A methionine at the very start of the target chain marked the site studied here, alongside a tyrosine, a phenylalanine and several other nonpolar side chains. The target was a DUF523 domain-containing protein from Enorma, possibly a single domain of it, and its partner was a helical minibinder of 82 residues. All structures and binding effects came from computation rather than measurement.

Target sequence: MRIAVSACLLGERCKYNGGSNLDEGLVAALAEHEVVPICPEVAGGLPTPRLRSEIHGDTVVNEHGVSVDAEFRAGARAELGRALKDGALDGAILQPRSPSCGIGSVYDGTFSGTLVPGDGVFATLLKEQGIPVYVPSEFLELTGHMTERLYFPTKRS

Starting binder sequence: GEEEIKRMAERAANSPEALKELMKRAERGSSRTARLILKHLLKELKKKGDYRLAKKMTLKLLKIIMRKDAEARLRRNRERNQ

The predicted pose of the binder on its target:
């Protein structure tokens, strides 16, 4: 299958603070699939590192109250277009709570750690395209945590 | 129901013909049905120690589940646009 994945989950240092969210279990679970790394914020021209951003109402704003909505939306469209160029996506695995990639829950735009129902800008575009979206824990549950034992069968029995 | 799927998975772990029928059930059913099939078939194959078949069937069922999720998403999108 062909699966879009938030690049920070694959160890790419593209978070706002220059870090990653490397998920080694997820990387192992993806070994049998074609992975399309995505980072809509970088694709939208935002630097690494950068100010934190949250969705306030319908607009993405940074910690200084400046709109970065145009960058988020342009980056989301560009990453979707790039990801679809070489074929359809069977699904996506996205970084939770991100203003680009969050599914079901996002920060409320007050920079206070408060969560509200909602989706990130890129997650919304994927849903509009009919592409199924998952958080890492959801995808790992589907695979039944098999990668540790079934990916490398026990040699002695 | 889930109990029926559980019994089918138990048989499928021990019979290629029963496995073929279980996979037809996964293809005809909902994403939820395919998830239940994956859950119970994987459990039975692990108990039997058939890890190679467990891996193979997990990849097949995951493809079915994700395709069905995509179909359900597209149906919801069409309903919203009406």

The binder met the target mainly through its fourth helix, with some help from the third. Each round made one mutation in the baseline, the best design up to that point.

With glutamate introduced in place of the binder's Asp69, predicted affinity for the target fell. The aspartate had rested against target Pro132 and formed a hydrogen bond with Tyr134, whereas the variant could not be placed on the target with confidence. Glutamate keeps the charge but is one methylene longer, which probably spoiled the geometry of that bond. Asp69 stayed.

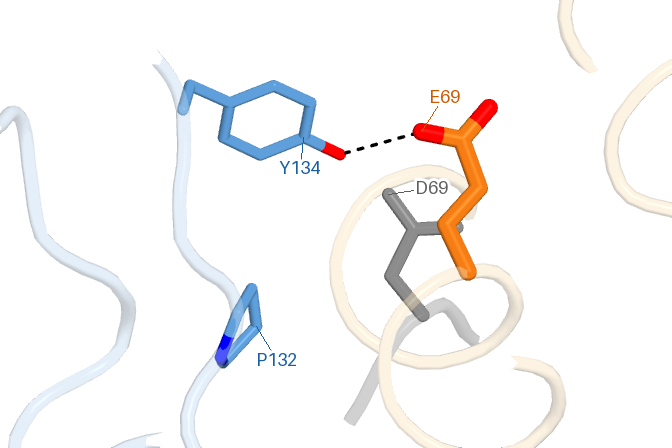
Glutamate in place of Asp69 near target Pro132 and Tyr134, with the old side chain gray, the new one orange and target residues blue. These views use one predicted model apiece and draw its polar contacts as dashes; only those that persist from model to model count as bonds in the text.

Following the introduction of lysine in place of Leu74, predicted binding was enhanced. Both side chains lay against Gly130 in a target loop, so the contacts did not explain the gain. Lysine may have suited a partly exposed position, its carbon chain covering the glycine while its charged tip reached water. The Lys74 design became the baseline.

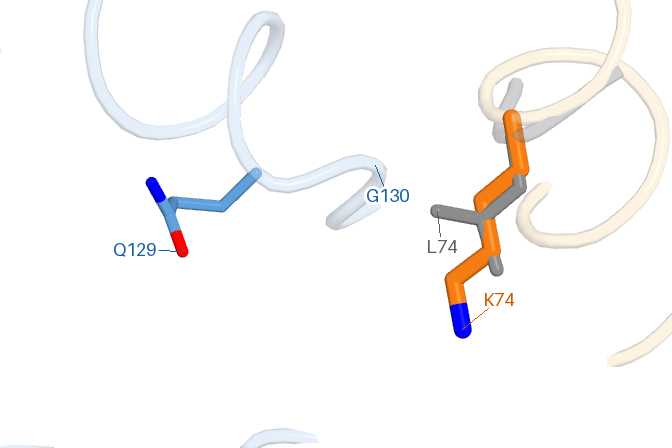
Lysine in place of Leu74, beside target Gln129 and Gly130.

For arginine in place of Lys55, the computed verdict on binding was steady. The lysine had both leaned on target Glu32 and formed a salt bridge with it, and arginine kept the bridge without the packing. Either positive side chain appeared able to serve this glutamate, and the baseline retained Lys55.

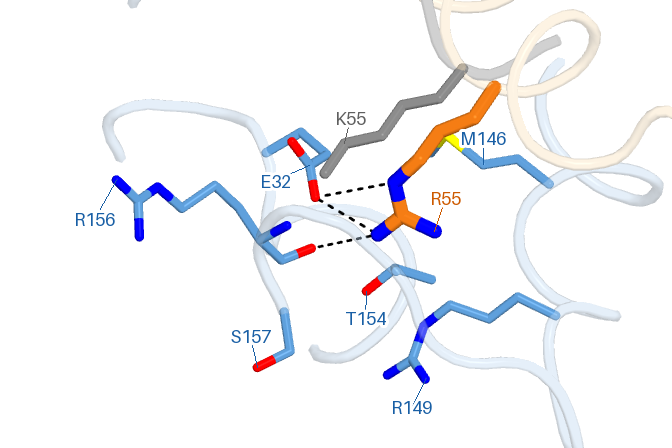
Arginine in place of Lys55, with target Glu32, Met146 and Arg156 among the residues drawn.

Lysine in place of Asn77 was examined next, and predicted binding worsened sharply. The asparagine had hydrogen-bonded to the backbone of target Lys127 and Glu128, near the end of a helix, but the variant had no reliable docked position. A long, flexible amine was probably a poor substitute for a short amide at this spot.

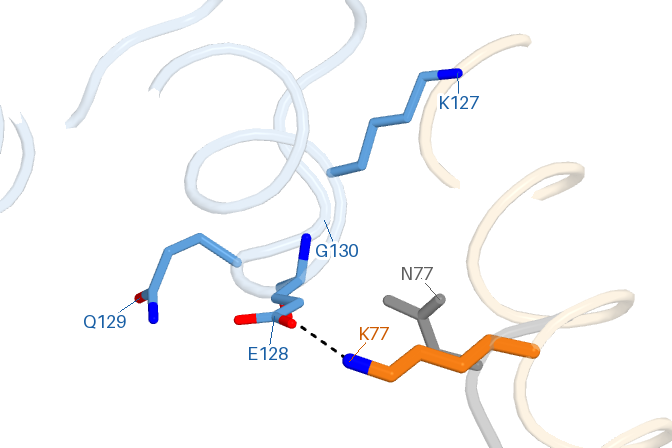
Lysine in place of Asn77, next to target Lys127, Glu128, Gln129 and Gly130.

With aspartate introduced in place of Leu62, the binder's modelled affinity dropped steeply. The leucine had nestled among target Met1, Phe139 and Leu142, and without it the arrangement of the complex was uncertain. The loss of a fitted nonpolar side chain was the likely cause, compounded by the cost of taking a carboxylate out of water.

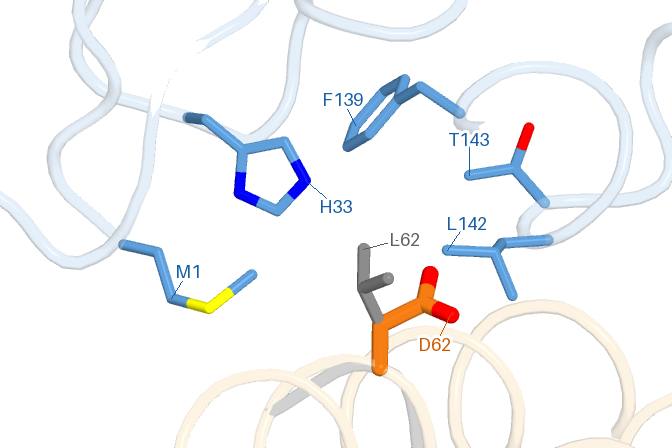
Aspartate in place of Leu62, laid onto the earlier design's pose near target Met1, Phe139 and Leu142.

Following substitution of glutamate in place of Asn77, expected binding was greatly reduced. No dependable complex emerged to replace the one bonded to the backbone of target Lys127 and Glu128. A carboxylate cannot donate a hydrogen bond as an amide can, and since both charges had now fared badly, the sign of the charge seemed not to be the issue.

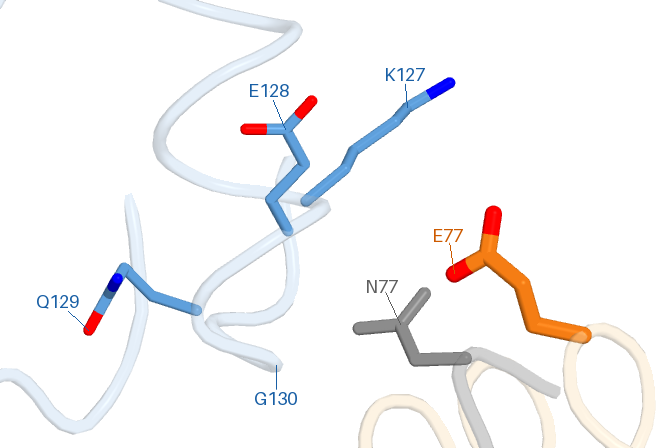
Glutamate in place of Asn77, facing the target stretch from Lys127 to Gly130.

The predicted verdict on isoleucine in place of Leu62 was much weaker binding. The leucine's packing against target Met1, Phe139 and Leu142 gave way to an uncertain placement. Isoleucine matches leucine in size and greasiness but branches closer to the backbone, which suggested that shape mattered here as well as hydrophobicity.

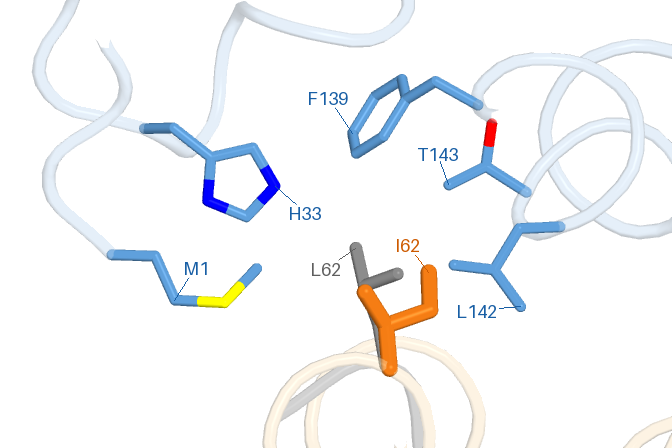
Isoleucine in place of Leu62, among target Met1, His33, Phe139, Leu142 and Thr143.

When leucine was put in place of Ala70, computed binding worsened greatly. The alanine's methyl group had sat directly against target Pro132, and the larger variant found no convincing fit. The binder helix probably passed too close to this loop to admit more bulk, so Ala70 was kept.

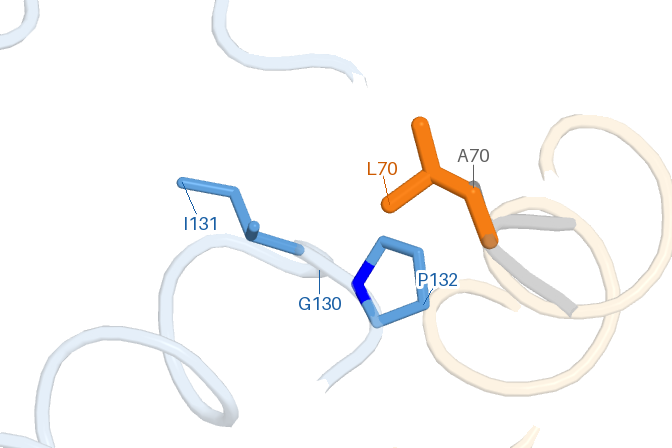
Leucine in place of Ala70, laid onto the earlier design's pose beside target Gly130, Ile131 and Pro132.

With serine introduced in place of Asn77, predicted affinity fell a long way, and the binder's position became unreliable. Serine is neutral and can form hydrogen bonds, but its shorter side chain may have been unable to reach the backbone of target Lys127 and Glu128 as asparagine had. Polarity alone did not appear sufficient.

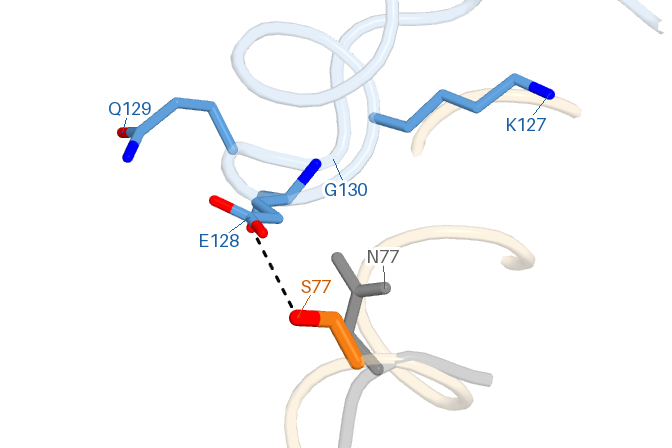
Serine in place of Asn77, shown with target Lys127 through Gly130.

Following the mutation to leucine in place of Lys63, modelled binding was severely reduced. The lysine had lain along target Met1, whereas the variant yielded no trustworthy complex. Leucine might seem a natural partner for methionine, and the old contact did not explain the loss. This position may have needed a flexible chain with a water-soluble end.

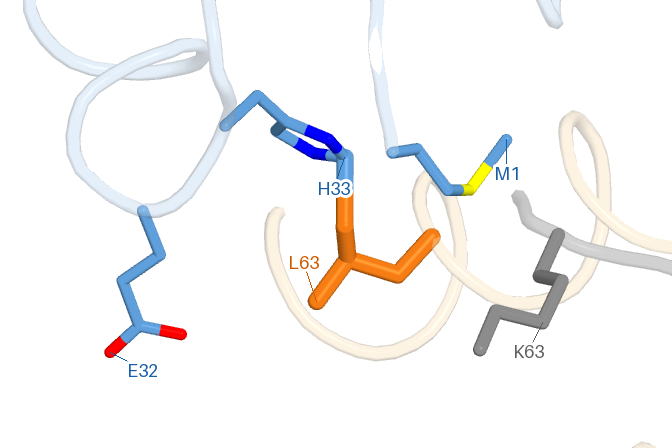
Leucine in place of Lys63, near target Met1, Glu32 and His33.

For phenylalanine in place of Asn77, the computed verdict was far poorer binding. Again no credible placement was found, and the ring had no polar group to offer the backbone of target Lys127 and Glu128. Positive, negative, small polar and aromatic replacements had all lost heavily, pointing to a need for asparagine's particular reach and bonding pattern.

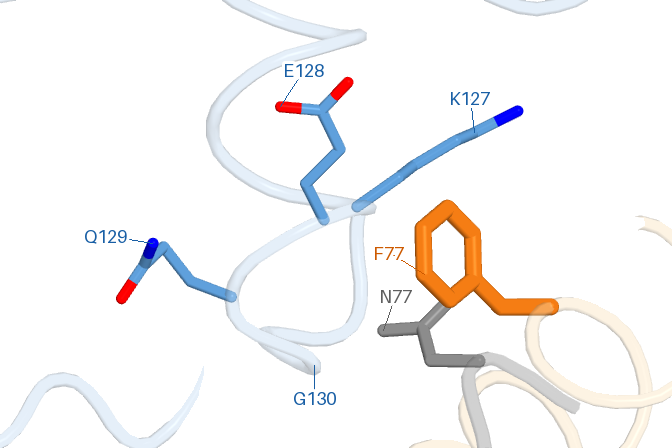
Phenylalanine in place of Asn77, alongside target Lys127, Glu128, Gln129 and Gly130.

Methionine in place of Leu38 came next, and expected binding worsened drastically. In the baseline this leucine, on the binder's third helix, pressed against target Leu142, but the variant's docking was left in doubt. Methionine is also nonpolar, so the size of the loss was not obvious from the contact. Its floppier chain may have supported the interface, or the binder's own fold, less well.

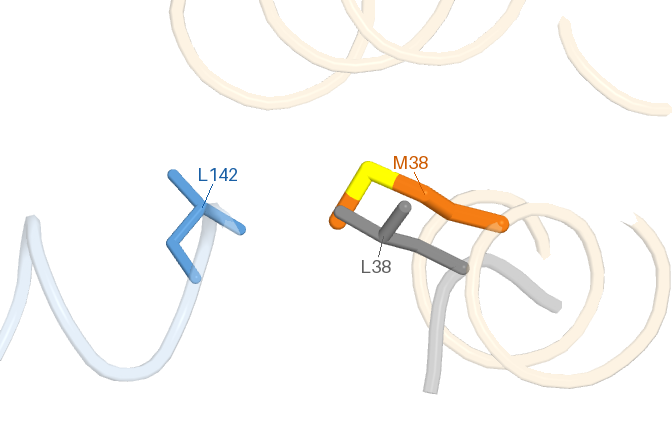
Methionine in place of Leu38, next to target Leu142.

With glutamate introduced in place of Lys55, predicted affinity plunged. The lysine's salt bridge to target Glu32 could no longer form, and the binder had no well-defined seat. Reversing the charge presumably turned attraction into repulsion, a reading consistent with the earlier tolerance of arginine.

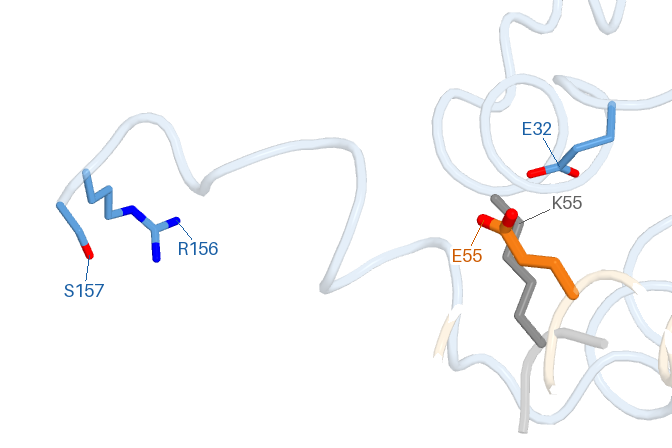
Glutamate in place of Lys55, with target Glu32, Arg156 and Ser157.

Following the introduction of phenylalanine in place of Leu62, computed binding was much reduced. No secure arrangement replaced the leucine's fit against target Met1, Phe139 and Leu142, perhaps because the ring was too large. Together with aspartate and isoleucine, this result implied a space closely matched to leucine, which remained in the baseline.

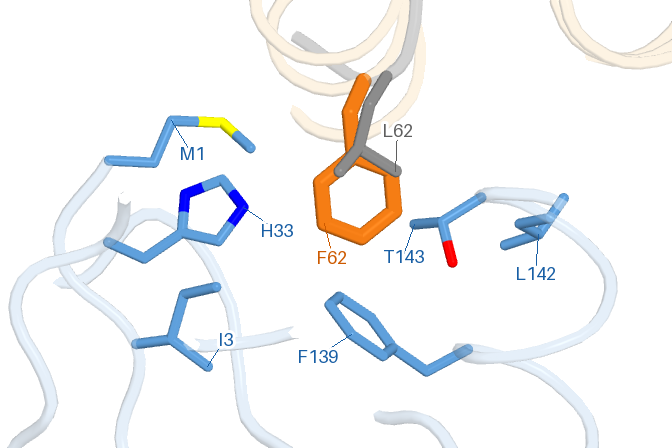
Phenylalanine in place of Leu62, surrounded by target Met1, Ile3, His33, Phe139, Leu142 and Thr143.

The predicted verdict on phenylalanine in place of Met66 was greatly improved binding. The methionine had touched target Met1, Ile3 and Tyr134. The ring kept those partners and also reached Asp90, Gly91 and Phe139, although the binder's Leu62 lost its contact with Met1. A broad, rigid side chain apparently filled this largely nonpolar hollow more completely. Phe66 joined Lys74 in the new baseline.

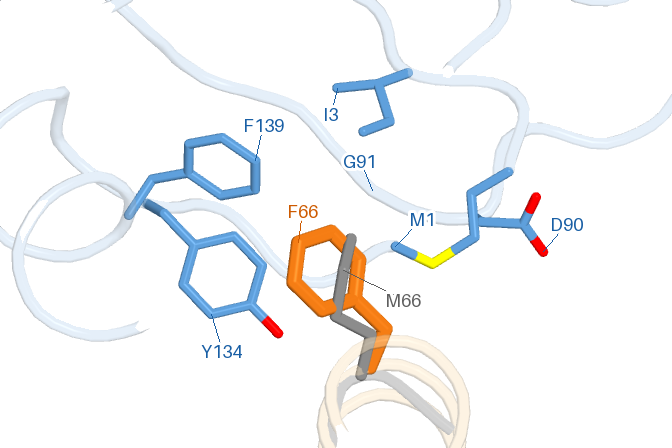
Phenylalanine in place of Met66, among target Met1, Ile3, Asp90, Gly91, Tyr134 and Phe139.

When arginine was tested in place of Lys46, modelled binding held. The lysine had hydrogen-bonded to the backbone of target Gly144 in the starting design, but in the current baseline it only grazed Gly144, His145 and Met146. Arginine brushed target Thr143, Gly144, Thr147 and Glu148 just as lightly. Exchanging such marginal contacts seemed to matter little, and Lys46 stayed.

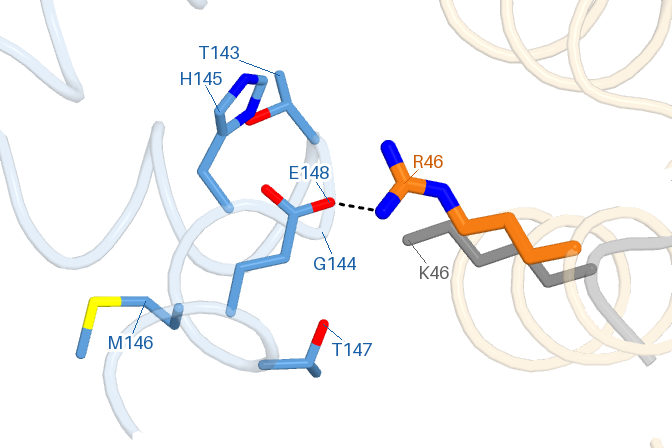
Arginine in place of Lys46, near the target stretch from Thr143 to Glu148.

With proline introduced in place of Phe66, predicted affinity fell dramatically, and the complex could not be modelled with confidence. Proline removed the ring that had spanned the hollow lined by target Met1, Ile3, Tyr134 and Phe139. Lacking a backbone amide hydrogen, it probably also distorted the binder's main contact helix. Phe66 was retained.

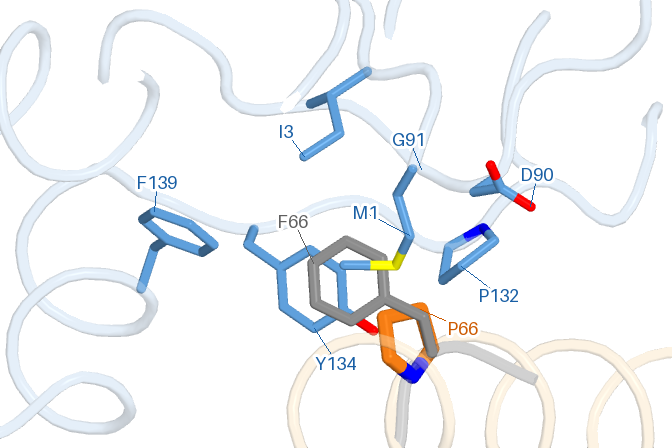
Proline in place of Phe66, laid onto the earlier design's pose near target Met1, Ile3, Tyr134 and Phe139.

The best design overall carried lysine in place of Leu74 and phenylalanine in place of Met66. It was predicted to bind far better than the starting design, with a confidently modelled interface.

Final binder sequence: GEEEIKRMAERAANSPEALKELMKRAERGSSRTARLILKHLLKELKKKGDYRLAKKMTLKLLKIIFRKDAEARKRRNRERNQ

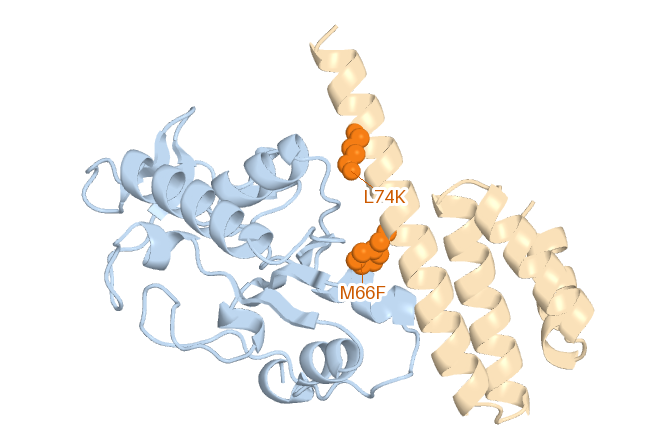
The whole final complex, with the target pale blue, the binder pale orange and the side chains that differ from the start shown as orange spheres.

For this target, the predictions favored a closely fitted nonpolar center: phenylalanine at binder position 66 in the hollow around target Met1, Ile3, Tyr134 and Phe139, leucine at 62 against target Phe139 and Leu142, and leucine at 38 against Leu142. They favored a small alanine at 70 over target Pro132, and short polar side chains for hydrogen bonding, namely aspartate at 69 for target Tyr134 and asparagine at 77 for the backbone of target Lys127 and Glu128. Around that center, they preferred a positive charge at 55 opposite target Glu32, and lysine over leucine at both 63 and 74.

The changes to avoid, by the same predictions, were a negative charge at 55 or 62, added bulk at 62 or 70, proline at 66 and every tested replacement of Asn77. Even conservative swaps at 38, 62 and 69 were disfavored, so a side chain's length and shape appeared to count as much as its chemical class.